The target is a YqcC-like domain-containing protein from Shewanella.

Target sequence: MLYRYTQTKLAQIASELKQTGLWSATAPSVEAMASTAPFACDLMPFEQWLQFIFIPRMQALIDAGQALPSQIAIAPMAEHLWSEQAALAPLISTLNELDILLNEPR

Starting minibinder: SSYEGRLMAILMKMENPNAIEQIMEIIREAVKEGTEESKKFAKMALKVLSKLDKGKGEEIKKEVENQ

Structure prediction before any mutation:
Amino acid sequence: MLYRYTQTKLAQIASELKQTGLWSATAPSVEAMASTAPFACDLMPFEQWLQFIFIPRMQALIDAGQALPSQIAIAPMAEHLWSEQAALAPLISTLNELDILLNEPR
Amino acid sequence: SSYEGRLMAILMKMENPNAIEQIMEIIREAVKEGTEESKKFAKMALKVLSKLDKGKGEEIKKEVENQ
């Protein structure tokens, strides 16, 4: 059931990014996505990292039946960036639920 | 690059056996810089570290208190 619950959370994150105007119609450049500079994330806002890197990679693991990460903590970054924006509270909550789900003992 | 960007890059590498030590190094750098912004980042990064490894979270917290 971990895959089903995770997929539900990924879909909810995508929906909340769209509802709040953070979902981008334009992907980062191919160079940014394939960069050998591991810190090019300065050029990719956290919401784009969620949309273009995190969600697709998680979905690929699910589709391949591969192990999901069991040590992840992305909600603290969302709180750091967005805690004063009330419209983003549902998104922060969904990210926290995903952290809890993925960090449960298996 | 910014501290936030560096942390996200570390977290994205889901097979990174050095993630804990890399996060600890970023915390040390942010504390040493000592600006209000870098201190705010360091508090958030400590929360991340403590969720990933409670013992290392406690270790780095004591270490930075001695600077």

All structures and binding effects described here are predicted by computation, and none has been measured in a laboratory.

## Variant 1: M8G

M8G would impair recognition of the target. True?

Result: True, predicted recognition is impaired. Met8, in the binder's first helix, rests against target Cys41, Phe46 and Met77. Glycine only grazes Cys41 and Met77, probably leaving a hydrophobic space unfilled. The starting sequence remains the working design.

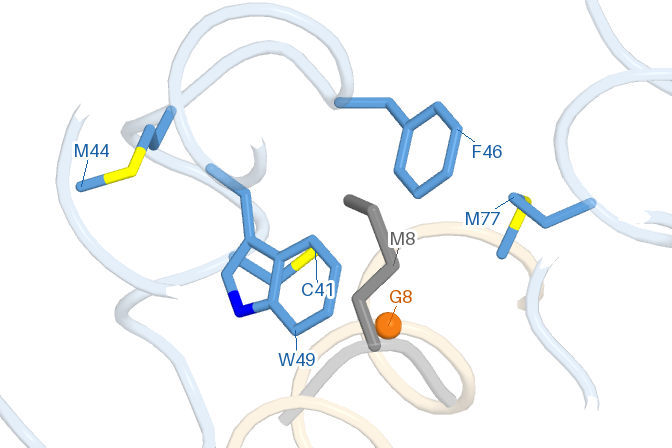
M8G near target Cys41, Phe46 and Met77, with the old side chain gray, the new one orange and target residues blue. Throughout, dashed lines are the polar contacts of just the one model drawn; a bond that most other predictions lack is treated as absent in the text.

## Variant 2: L7R, M8W, K40R

Do L7R, M8W and K40R together make a weaker binder?

Result: Yes, a much weaker one in the prediction, with no reliable bound arrangement. The original Leu7 and Met8 both touch target Met77, while Lys40, in the binder's third helix, touches target His80. Added charge or bulk near Met77 may be disruptive, but no single substitution can be blamed.

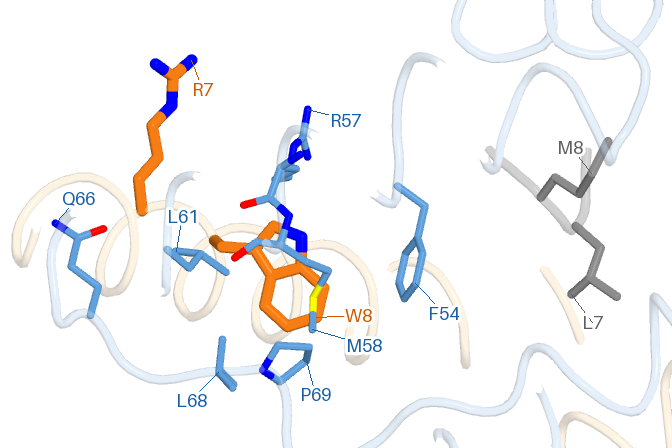
M8W and L7R laid onto the earlier design's pose, with target Phe54, Arg57, Met58 and Pro69.

## Variant 3: K40V

Is the K40V variant a stronger binder?

Result: No, it is predicted to be weaker. Lys40 lies against target His80, whereas valine, probably too short, makes no lasting contact. Binder Glu4, Met12 and Val48 also lose touch with target Met77, Ile53 and Ala73, respectively.

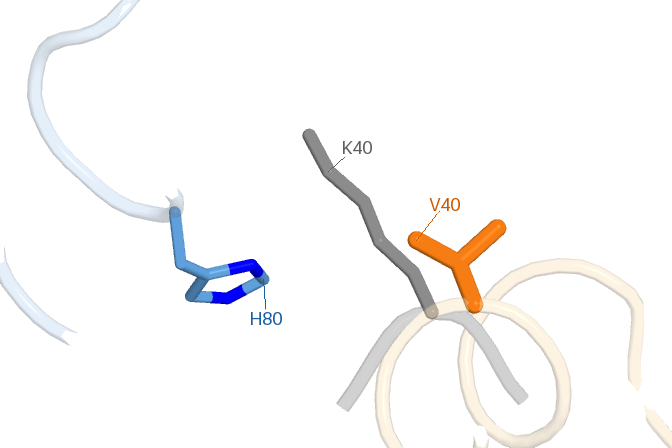
K40V beside target His80.

## Variant 4: G5Y, M14F, K40N

Is combining G5Y, M14F and K40N harmful or helpful?

Result: Neither, according to the prediction. In the first helix, Tyr5 settles against target Asp42 and Met44, where glycine offered little. In the following loop, Phe14 keeps methionine's contacts with target Arg57 and Met58 but trades Pro69 for Leu61. Asn40 only brushes target His80. Gains and losses may cancel, and the working design is unchanged.

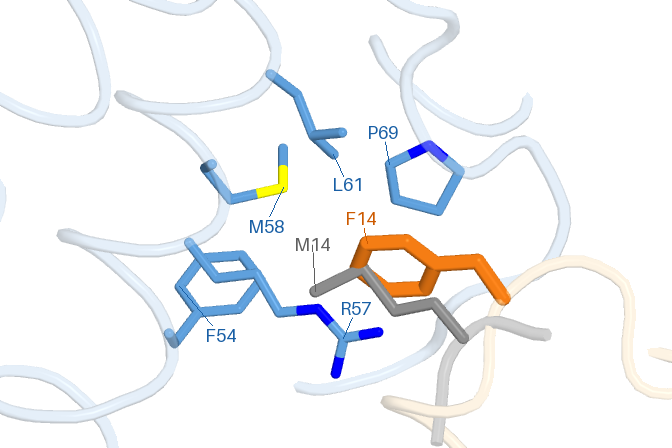
M14F among target Arg57, Met58, Leu61 and Pro69.

## Variant 5: M12R

How does M12R compare with the working design?

Result: It is expected to underperform. Met12, in the first helix, meets target Trp49, Ile53, Phe54 and Arg57, and its backbone hydrogen-bonds to Arg57. Arginine keeps Trp49 and Ile53 but otherwise turns to hydrogen-bond with the target backbone at Ala32 and Met33. Those bonds probably do not repay the cost of placing a charge on a largely hydrophobic patch.

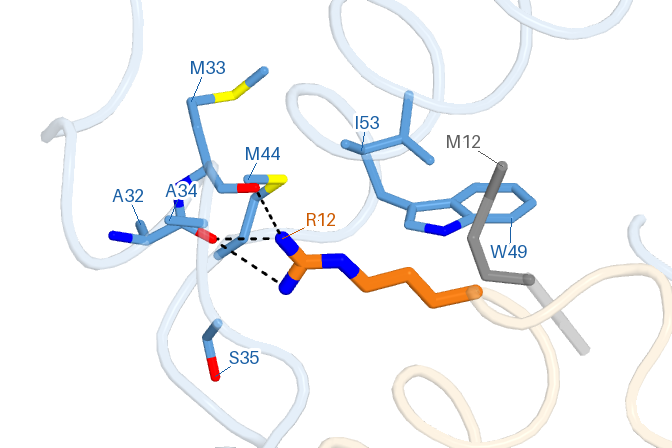
M12R with target Ala32, Met33, Trp49 and Ile53.

## Variant 6: L52I

L52I would impair recognition of the target. True?

Result: Not true; predicted recognition stays about steady. Leu52, in the third helix, sits against target Gln71 and Ile72 and forms a backbone hydrogen bond to Gln71. The similarly sized isoleucine preserves the Gln71 interactions and gives up Ile72 at little apparent cost. The working design keeps leucine.

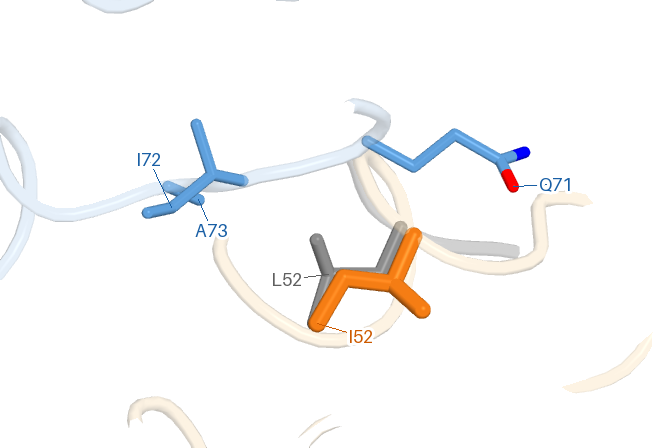
L52I next to target Gln71, Ile72 and Ala73.

## Variant 7: M8L, A9K, L11M

Would M8L, A9K and L11M together weaken binding?

Result: No; predicted binding is stronger, in fact. Leu8 retains target Phe46 and Met77 and exchanges Cys41 for Trp49. Lys9 leans on target Cys41, which alanine only skimmed. Met11 reaches target Trp49 and Ile74, whereas leucine just grazed Ala73.

Fuller hydrophobic packing along the first helix plausibly outweighs a lost contact between binder Lys51 and target Pro76, though this variant cannot apportion the credit. All three substitutions enter the working design.

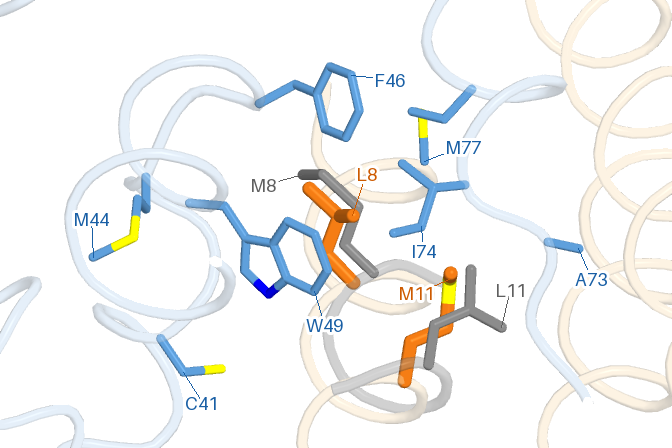
M8L and L11M with target Phe46, Trp49, Ile74 and Met77.

## Variant 8: L8D

Does L8D give a stronger binder?

Result: No, it is predicted to be far weaker, and no dependable complex emerges. Leu8 nestles among target Phe46, Trp49 and Met77. Aspartate would likely have to shed water to enter this site, with no positive partner among those residues.

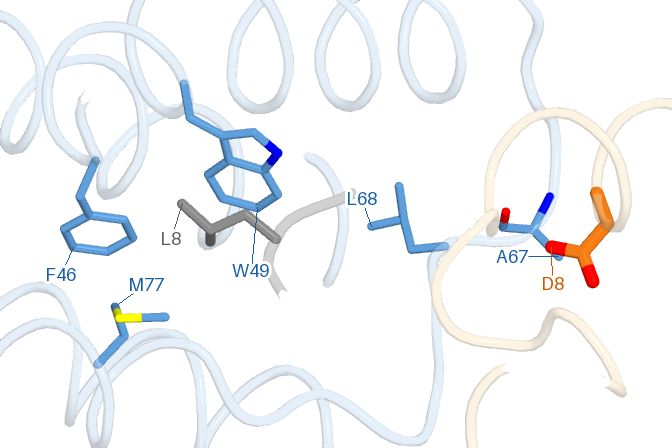
L8D laid onto the earlier design's pose, with target Phe46, Trp49 and Met77.

## Variant 9: E4D, M12F, M14I

Are E4D, M12F and M14I harmful or helpful as a set?

Result: Very harmful, by prediction. In the first helix, Asp4 keeps target Met77 but loses glutamate's packing and hydrogen bond with His80. Phe12 extends beyond target Trp49 and Ile53 to Phe54, Arg57 and Met58, while Ile14 keeps Pro69 and swaps Phe54 for Arg57.

Elsewhere, binder Leu52 loses its hydrogen bond to target Gln71, although Met11 gains target Ala73 and Lys51 regains Pro76. These mixed changes do not clearly explain so large a drop.

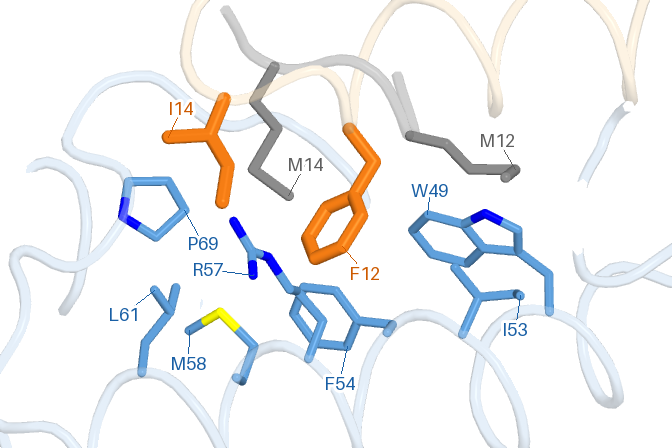
M12F and M14I with target Trp49, Ile53, Phe54, Arg57 and Pro69.

## Variant 10: M12L

How does M12L fare against the working design?

Result: It is expected to outperform it. Leucine keeps methionine's contacts with target Trp49 and Ile53 and restores the backbone hydrogen bond to Arg57 seen in the starting design. Binder Lys51 also returns to target Pro76. A compact, less flexible hydrophobic side chain may seat the helix better. M12L joins the working design.

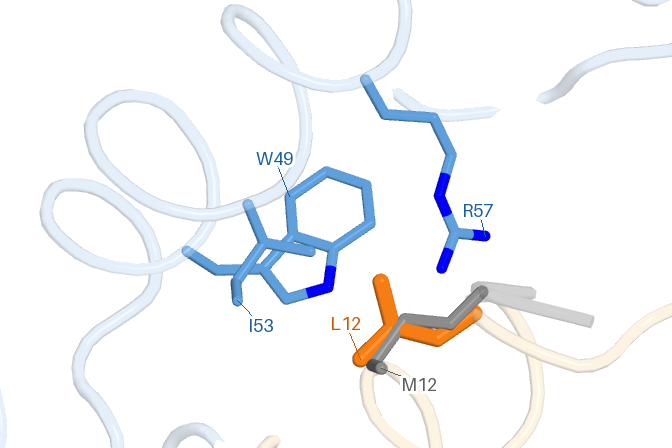
M12L beside target Trp49, Ile53 and Arg57.

## Variant 11: L8M

L8M would impair recognition of the target. True?

Result: True, modelled recognition suffers. Methionine still meets target Phe46 and Trp49 but loses leucine's contact with Met77. This isolated reversal suggests that branched leucine fits the site better and contributed to the gain in variant 7.

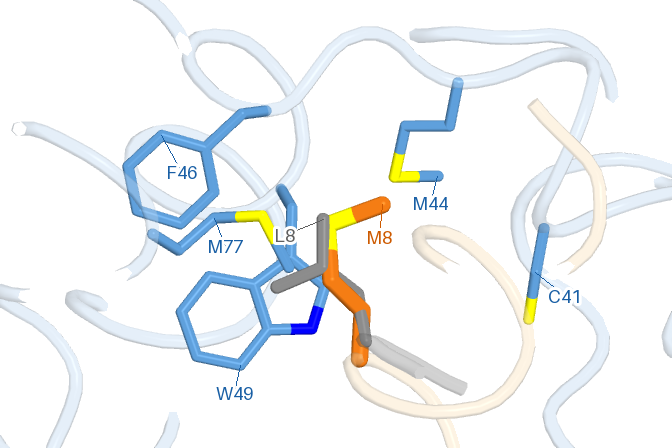
L8M among target Phe46, Trp49 and Met77.

## Variant 12: M44F

Does M44F make this a weaker binder?

Result: Yes, far weaker by prediction, with no trustworthy binding pose. The binder's Met44, in the third helix, fits against target Pro76, Met77 and His80. Phenylalanine is also hydrophobic, but its rigid ring may be unable to follow that surface as methionine does.

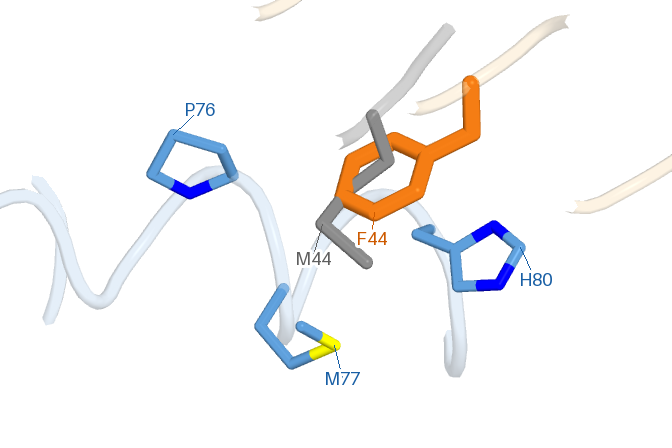
M44F with target Pro76, Met77 and His80.

## Variant 13: L8M, K9A, L12M

Is the variant with L8M, K9A and L12M a stronger binder?

Result: No, computed binding is much weaker. Met8 keeps target Phe46 but loses Trp49 and Met77, and Met12 keeps Trp49 but loses Ile53 and the hydrogen bond to Arg57. Ala9 touches target Pro38 and Cys41, where Lys9 has no steady contact in the working design, and binder Ser2 gains hydrogen bonding to target Asp42.

These additions apparently cannot replace the lost packing. That agrees with the separate comparisons favoring leucine at positions 8 and 12, but leaves the effect of K9A unresolved.

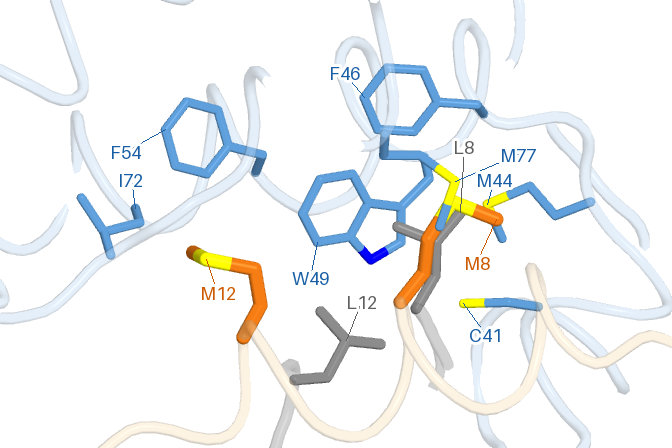
L8M and L12M with target Phe46, Trp49, Phe54 and Met77.

## Variant 14: L52Y

Is L52Y harmful or helpful?

Result: Harmful, the prediction suggests. Tyrosine stays against target Gln71 but loses Ile72, and binder Lys51 slips off target Pro76. Isoleucine also lost Ile72 without an evident penalty, so the ring's bulk and the neighboring disturbance are likelier explanations.

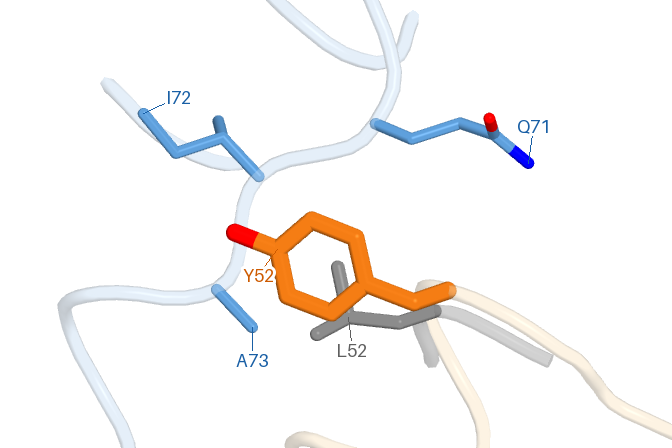
L52Y near target Gln71, Ile72 and Ala73.

## Variant 15: E4K

How does E4K measure up to the working design?

Result: It is expected to do better. Glu4 touches target Met77 and His80 and hydrogen-bonds to His80. Lysine keeps Met77 but hydrogen-bonds to the backbone of the target's Met44 instead. Its positive charge may also suit the nearby target Asp42, though no salt bridge appears. Binder Leu7 loses its contact with Met77, yet E4K is carried forward.

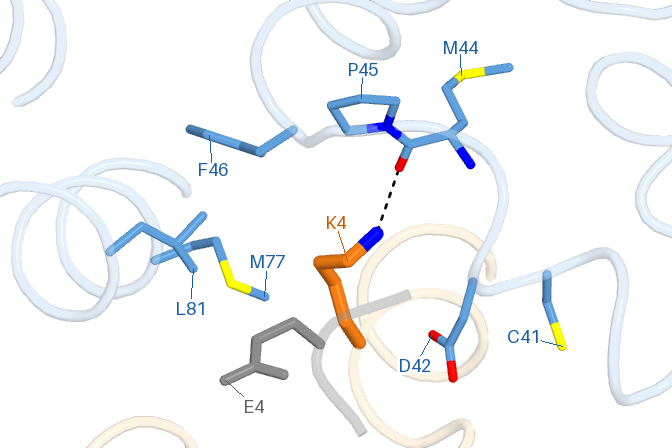
E4K with target Asp42, Met44 and Met77.

## Variant 16: M44S

M44S would impair recognition of the target. True?

Result: True, predicted recognition is severely impaired, and no convincing complex forms. Small, polar serine probably cannot cover target Pro76, Met77 and His80 as the binder's Met44 does. Taken with M44F, this suggests that the site needs both hydrophobic reach and the right shape.

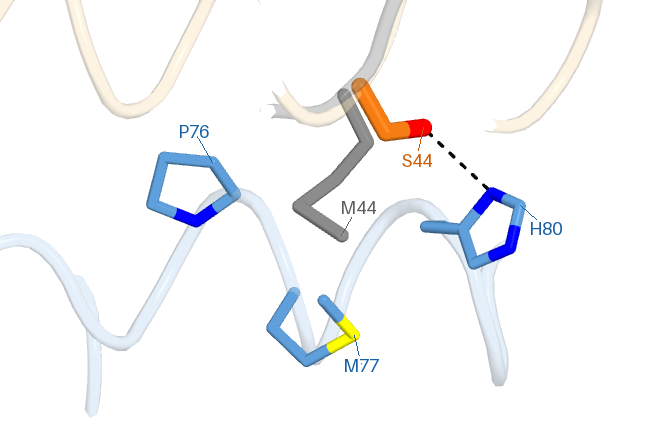
M44S beside target Pro76, Met77 and His80.

## What the predictions favor

The best design overall is variant 15, which carries E4K, M8L, A9K, L11M and M12L. It has a confidently modelled interface and is predicted to bind far better than the starting design.

Final sequence: SSYKGRLLKIMLKMENPNAIEQIMEIIREAVKEGTEESKKFAKMALKVLSKLDKGKGEEIKKEVENQ

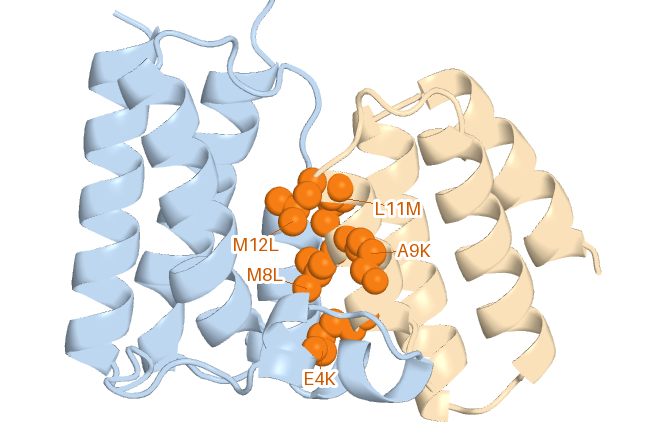
The whole final complex, with the target pale blue, the binder pale orange and side chains that differ from the start as orange spheres.

On the binder's first helix, the predictions favor leucine at position 8, against target Phe46, Trp49 and Met77, and at position 12, against Trp49 and Arg57. Lysine is preferred at position 4, where it reaches the target backbone at Met44. Binder Met11 adds packing with target Ala73 and Ile74, although neither it nor Lys9 is tested alone.

On the third helix, they favor flexible, hydrophobic methionine at position 44, over target Pro76, Met77 and His80. Lysine at position 40 reaches target His80, and either leucine or isoleucine at position 52 suits target Gln71. Binder Lys47, Val48 and Lys51 cover target Pro76, the latter two also meeting Ala73, but their preferences are untested.

The predictions argue against glycine or aspartate at binder position 8, arginine at 12, valine at 40, phenylalanine or serine at 44, and tyrosine at 52. Above all, they favor well-fitted aliphatic side chains on the target's hydrophobic surface around Trp49 and Met77.